The site on this DapH/DapD/GlmU-related protein from Actinomycetes posed a mixed chemical problem. Its short strands and loops set aromatic and aliphatic side chains among acidic and other polar groups, so a partner had to cover greasy surface without leaving buried polar atoms unpaired.

Target sequence: MTGCFINFDAVFLDPAPITLGNHVQIGPRCQLLTPLHPMEDHEARKAGVESAGPITIGNNVWLGGGVIVCPNVTIGDNVVIGAGSVVTRDIPSHTFAAGYPARVKREI

Starting design, a 90-residue minibinder: QSNEAAKMQIMFYDDGDDVVAEIDLRDVDPAVTSVRISVEDKDGNVTDLATVEVDANRRVTATVEWPDDGDKTFIITFSDGSHVRITLAD

The predicted pose of the binder on its target:
């Protein structure tokens, strides 16, 4: 484990694991969110049913400021996520992704 | 379930065989005066490694000595009871 930097006001909601590889830089106000609540089952949601999906971030990853990572997301190695993005799905290694939802913009 | 929006900056780096955690609490509630650093193993067993008082510059430095095995889960517990839990891959 080496070289991770987590900047101010980052939020880690961790009922499931949030795993960082080596050399991960997390910009300010990033949110890594593992909790899940039922979307379609209205009675279960009302009753407080919840689960969680883990987040895994690979090696040499930079999350720009204000990035939100949703549950059940794996970000590969050598990835940059543009500031303010919302990552709702896995991001392959060696890419730059950005947006809401984040989409791969180019290979890097 | 973790609550926390940590208003802190954390850096983890190697110092020989040790891992050093440096925490900047400048934006954390001044009522928080100490930090407990713990690790959780793969079976869920938690070991407290250090309790460190927040210094005059609102910073904590702690050295973590780990066995050489897989992923390590840090639990950083503030004196108000809130915590941040982060797993660092080997």
């Amino acid at each position: 484990m080496t070289g991770c930097f987590i900047n101010f006001d980052a939020v880690f909601l961790d009922p499931a694991p949030i795993t960082l590889g080596n050399h991960v830089q997390i910009g300010p106000r990033c949110q890594l969110l593992t909790p899940l609540h039922p979307m379609e089952d209205h009675e279960a949601r009302k009753a407080g049913v919840e689960s969680a999906g883990p987040i895994t971030i690979g090696n040499n990853v930079w999350l720009g400021g204000g990035v939100i990572v949703c549950p059940n997301v794996t970000i590969g190695d050598n990835v940059v996520i543009g500031a303010g993005s919302v990552v709702t799905r896995d991001i392959p290694s060696h890419t730059f992704a950005a947006g809401y939802p984040a989409r791969v913009k180019r290979e890097i | 379930q973790s609550n926390e929006a940590a208003k802190m900056q954390i850096m983890f780096y190697d110092d020989g065989d040790d891992v050093v955690a440096e925490i900047d609490l400048r934006d954390v509630d001044p009522a928080v005066t100490s930090v407990r650093i713990s690790v959780e193993d793969k079976d869920g067993n938690v070991t407290d490694l250090a309790t460190v008082e927040v210094d005059a510059n609102r910073r904590v430095t702690a050295t973590v000595e780990w066995p050489d095995d897989g992923d390590k889960t840090f639990i950083i517990t503030f004196s108000d009871g809130s915590h941040v839990r982060i797993t660092l891959a080997d």

All structures and binding outcomes here were computed predictions, and none was measured in an experiment. Each variant was made from the incumbent, the best design up to that point.

A6R/I86V changed a binder loop alanine and an isoleucine in strand 7. Neither had contacts that could be assigned, because the starting design had no reliable placement on the target. The predicted outcome for engagement was a loss. The variant, with an added charge and a shorter hydrophobic side chain, was also unplaced, so the cause stayed unknown.

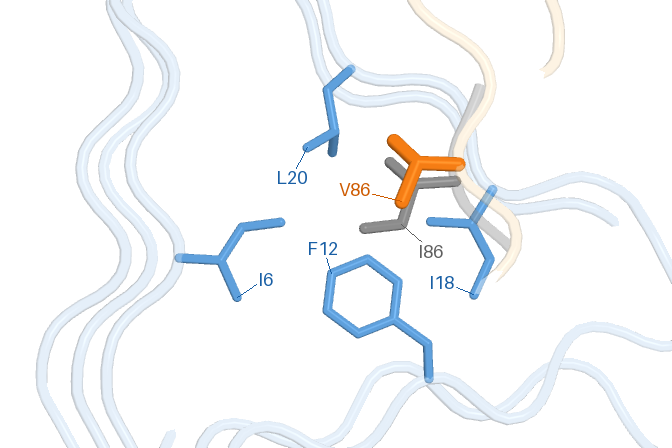
Binder swap I86V with target Ile6, Phe12, Ile18 and Leu20, showing the old side chain in gray, the new one in orange and target residues in blue. These views use one predicted model apiece and draw its polar contacts as dashes; the text follows the consensus of the predictions, so the two can differ.

A6H/A89P replaced two binder loop alanines, neither with known partners. Set against the incumbent, this variant was a weaker predicted binder. Proline restricts the backbone and removes its amide hydrogen, but no dependable structure linked that to the result.

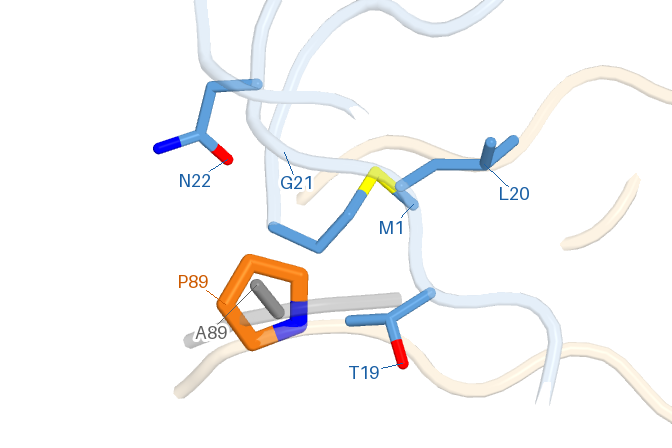
Binder swap A89P with target Met1, Thr19, Leu20, Gly21 and Asn22.

R85K/I86W altered neighbours in binder strand 7, whose contacts were undefined. Relative to the incumbent, the swaps made a poorer binder in the prediction. They kept a positive charge and added a bulky ring, but the uncertain placement left the loss unexplained.

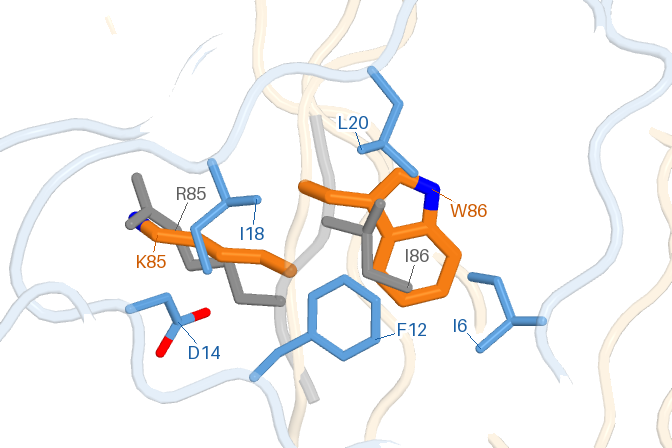
Binder swaps R85K/I86W with target Ile6, Phe12, Asp14, Ile18 and Leu20.

K7L/H83F put hydrophobic side chains in binder strands 1 and 7, replacing polar ones with no established contacts. Predicted binding got worse. The extra nonpolar surface brought no credible docking arrangement.

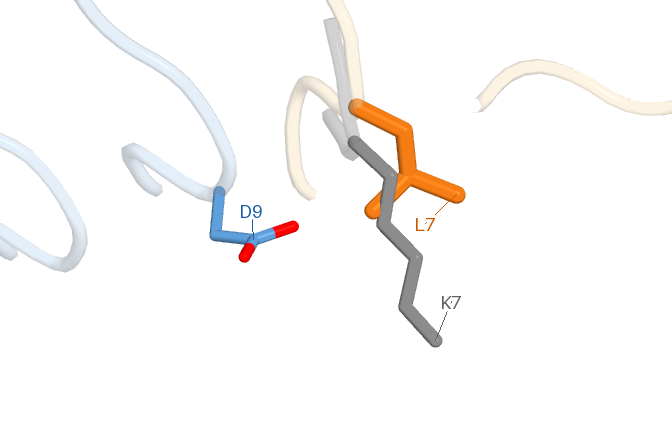
Binder swap K7L with target Asp9.

I10S/H83Y exchanged the binder's strand 1 isoleucine for serine and its strand 7 histidine for tyrosine, again with no known contacts. Here the swaps lowered predicted binding. Serine offers less packing surface than isoleucine and suits strands less well, though no trustworthy complex supported either explanation.

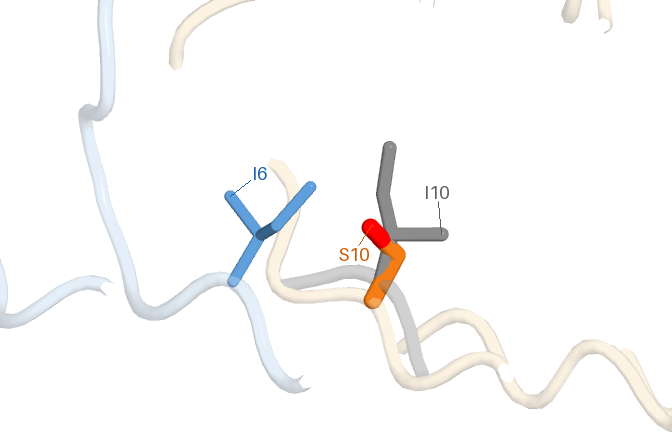
Binder swap I10S with target Ile6.

Y13T/R26I introduced beta-branched residues into binder strands 1 and 2, at positions without assigned partners. The computed outcome was essentially no change. Placement remained uncertain, and the starting design stayed the incumbent.

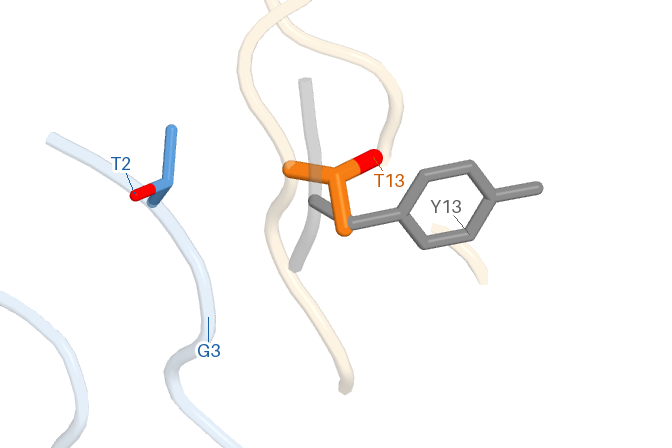
Binder swap Y13T with target Thr2 and Gly3.

Q9E/Y13F turned an amide into an acid and removed a hydroxyl in binder strand 1, where contacts were unresolved. Set against the incumbent, the variant was predicted to bind more weakly. No defined interface emerged to say why.

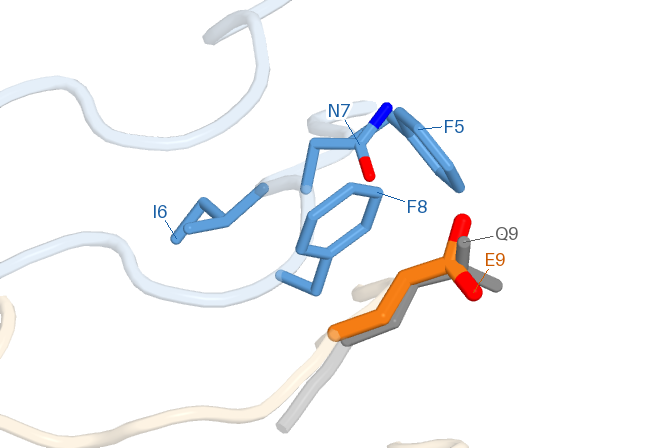
Binder swap Q9E with target Phe5, Ile6, Asn7 and Phe8.

E4P/Q9M replaced a binder loop glutamate and the same strand 1 glutamine, both without known partners. Relative to the incumbent, it made a roughly equivalent predicted binder. It too lacked a reliable placement and was not kept.

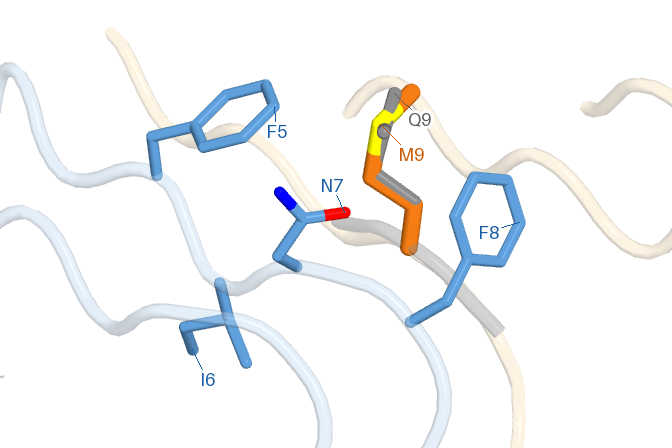
Binder swap Q9M with target Phe5, Ile6, Asn7 and Phe8.

Q1M/D24V replaced the binder's terminal glutamine and a strand 2 aspartate, neither with assignable contacts. Predicted binding got far better, and the variant became the incumbent. A defined complex now appeared, with binder Val24 against target Phe8 and binder Met1 grazing target Phe12, Leu13, Asp14 and Pro15. Valine plausibly suited the aromatic ring better than a carboxylate, which is costly to strip of water, but neither swap was tested alone.

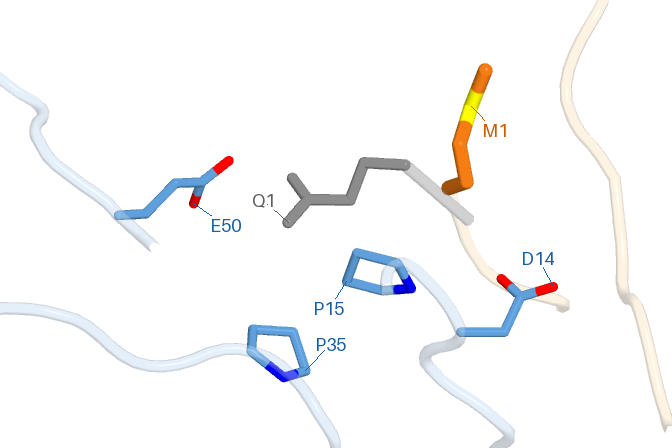
Binder swap Q1M with target Asp14, Pro15, Pro35 and Glu50.

H83W/R85D changed two binder residues near target Asp14. His83 only brushed it, while Arg85 lay against it and shared a backbone hydrogen bond with it. Here the swaps sharply lowered predicted binding. Trp83 remained peripheral, and Asp85 brought negative charge close to the target's acid, making repulsion a likely contributor. Binder Met1 gained a backbone bond to target Asp14, but binder Leu88 came away from target Leu20.

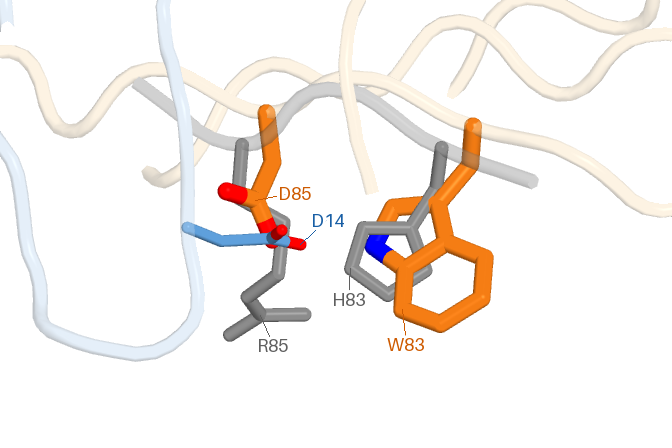
Binder swaps H83W/R85D with target Asp14.

R26V/D90N replaced binder Arg26, which rested on target Phe8, and Asp90, which skimmed target Met1, Asn22 and Asn59. The predicted outcome was little change, and the incumbent stood. Val26 still met Phe8, and Asn90 hydrogen-bonded to the backbone of target Met1. A bond at a chain end may have gained little over bonding to water.

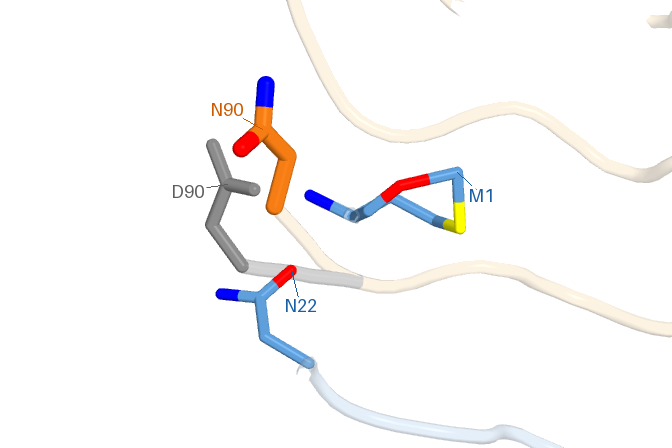
Binder swap D90N with target Met1 and Asn22.

N3Q/A89G altered both ends of the binder. Asn3 had hydrogen-bonded to the backbone of target Ala10 and Phe12 while touching Val11, and Ala89 had paired its backbone with target Leu20. Set against the incumbent, the variant was a far weaker predicted binder, and its placement became unreliable. The longer glutamine may have overshot its partners, or glycine may have loosened the paired backbone.

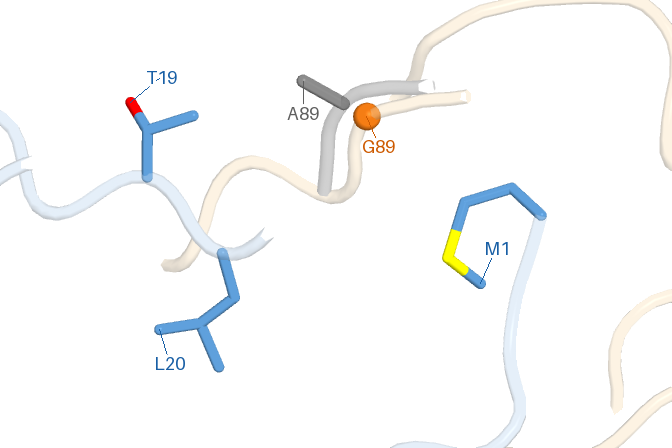
Binder swap A89G with target Met1, Thr19 and Leu20.

K7R/M11R changed binder strand 1, where Lys7 packed and formed a salt bridge with target Asp9, and Met11 lay on target Phe5. Relative to the incumbent, the swaps made a better predicted binder, and both were carried forward. The arginines preserved those contacts. Elsewhere, binder Met1 gained a backbone bond with target Asp14, and binder Val84 settled against target Phe12. Arginine's flat, charged head can suit both carboxylates and aromatic rings, which may have improved the seating, though the swaps' separate shares were unknown.

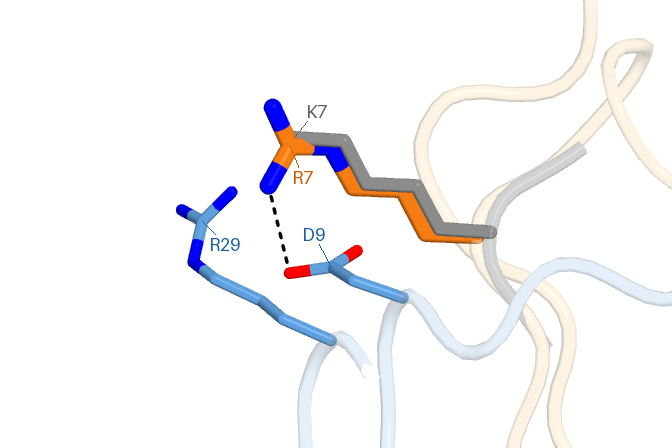
Binder swap K7R with target Asp9 and Arg29.

R7K/I86Y restored lysine opposite target Asp9 and replaced binder Ile86, which nestled against target Phe12 and Leu20. Predicted binding got far worse, and no dependable complex remained. Lysine had been compatible with docking earlier, so suspicion fell on tyrosine as too large or too polar for that hydrophobic patch, although it was not isolated.

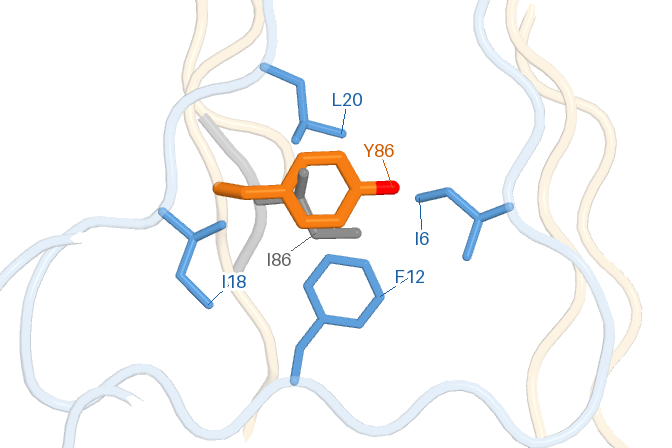
Binder swap I86Y with target Ile6, Phe12, Ile18 and Leu20.

Q9I/V84H replaced binder Gln9, which lay among target Phe5, Asn7 and Phe8 and hydrogen-bonded to Asn7, and binder Val84, which covered target Phe12. Here the swaps greatly lowered predicted binding. Ile9 kept the aromatic contacts but lost Asn7, while His84 traded packing for a bond to the Phe12 backbone. Binder Asp14 gained a bond to target Met1, but binder Met1, Asn3 and Val24 each lost an interaction. This suggested that a local mismatch in shape or polarity had shifted the wider interface.

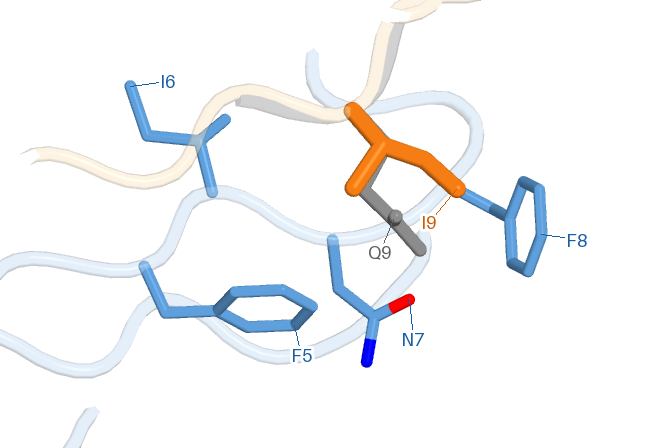
Binder swap Q9I with target Phe5, Ile6, Asn7 and Phe8.

S2R/F12H changed binder Ser2, in faint contact with target Phe12 through Asp14, and the binder's own Phe12, which leaned on target Met1 and Cys4. The predicted outcome was a large loss. His12 retained the backbone pairing with target Gly3 and Cys4 but not the packing, and Arg2 found no stable partner. Binder Arg26 gained a salt bridge to target Asp9, while binder Met1 and Asn3 lost their hydrogen bonds. Backbone pairing may have needed hydrophobic support, although the serine swap could also have unsettled the terminal loop.

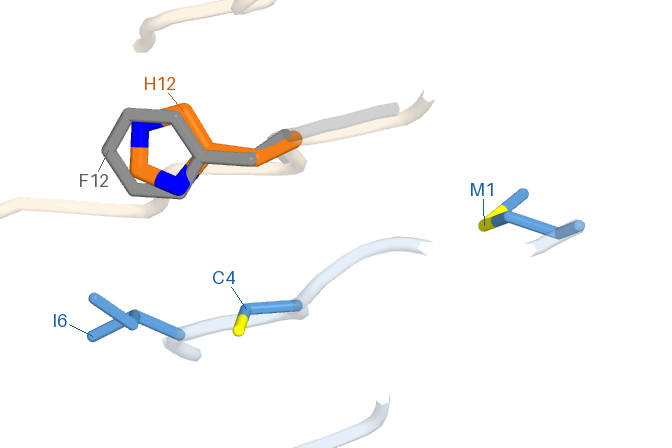
Binder swap F12H with target Met1, Cys4 and Ile6.

E4L/R26V replaced binder Glu4, which scarcely reached target Leu13, and Arg26, which lay on target Phe8. Set against the incumbent, the variant was a stronger predicted binder and took its place. Leu4 packed against target Val11, and Val26 maintained the Phe8 contact. Because R26V had appeared in a neutral pair earlier, the new leucine contact was the likelier source of the gain, though this remained an inference.

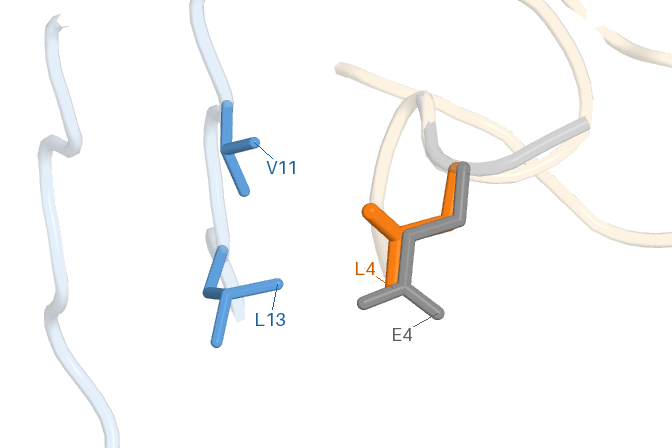
Binder swap E4L with target Val11 and Leu13.

R7Y/R85T removed two binder arginines, Arg7 from its salt bridge with target Asp9 and Arg85 from its backbone hydrogen bond with target Asp14. Relative to the incumbent, the swaps made a far poorer predicted binder. It could no longer be placed with confidence, plausibly because both target acids had lost a nearby positive charge.

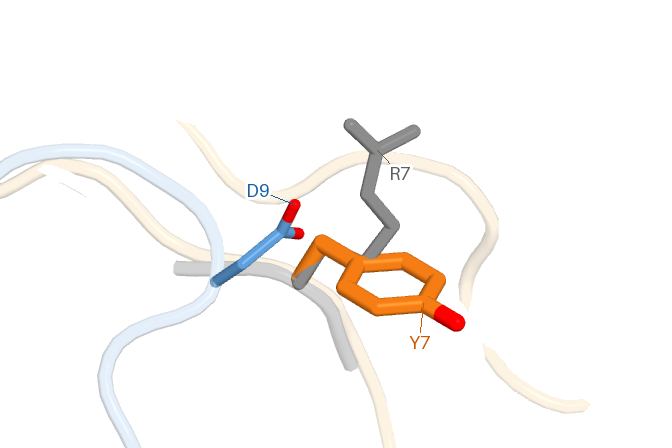
Binder swap R7Y with target Asp9.

N3L/Q9W replaced two binder amides: Asn3, bonded to the backbone of target Ala10 and Phe12, and Gln9, bonded to target Asn7 beside Phe5 and Phe8. Predicted binding got far worse. Leu3 met target Leu13 and Trp9 kept the old packing partners, but the amides' hydrogen bonds were gone. Binder Ile10, Asp14 and Arg85 gained contacts, while binder Leu4 left target Val11 and binder Asp68 lost its bond to target Met1. Hydrophobic bulk apparently could not replace well-aimed polar interactions.

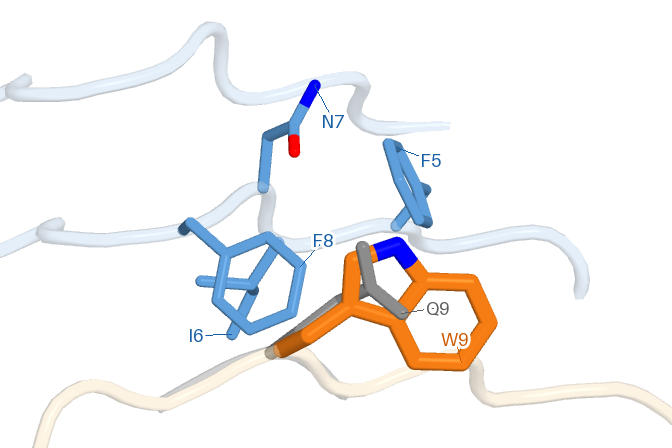
Binder swap Q9W with target Phe5, Ile6, Asn7 and Phe8.

The best design overall carried Q1M/E4L/K7R/M11R/D24V/R26V. It was predicted to bind far better than the start, with a confidently modelled interface.

Final sequence: MSNLAARMQIRFYDDGDDVVAEIVLVDVDPAVTSVRISVEDKDGNVTDLATVEVDANRRVTATVEWPDDGDKTFIITFSDGSHVRITLAD

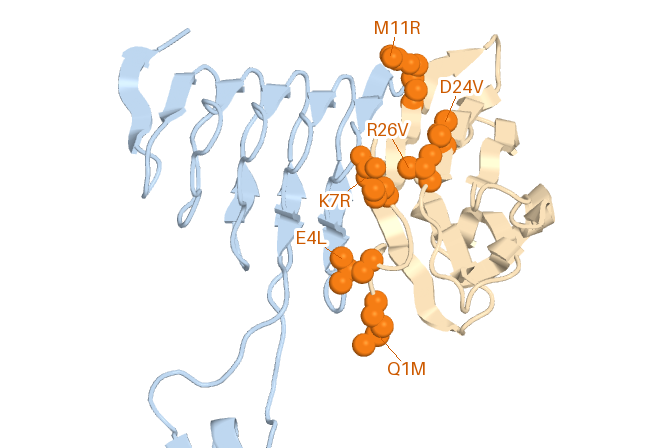
The whole final complex, with the target pale blue, the binder pale orange and the side chains that differ from the start as orange spheres.

The predictions favored a binder that paired its backbone with two stretches of the target. Binder Ile10 and Phe12 bonded along target Gly3, Cys4 and Ile6, and binder Thr87 and Ala89 along target Ile18 and Leu20. Around this frame they favored moderately sized hydrophobic side chains: binder Val24 and Val26 on target Phe8, Leu4 on target Val11, and Met8, Val84, Ile86 and Leu88 over the target's Phe12 and Leu20 patch. The binder's Phe12 ring covered target Cys4.

The favored polar groups were amides at binder positions 3 and 9, arginine at 11 beside target Phe5, and positive side chains at 7 and 85 near target Asp9 and Asp14. Since swaps came in pairs, the cautions were inferred. The predictions argued against an acid at binder position 85, a large aromatic at 86, histidine at the packing positions 12 and 84, glycine at 89, and replacing Asn3 or Gln9 with side chains unable to make the same hydrogen bonds.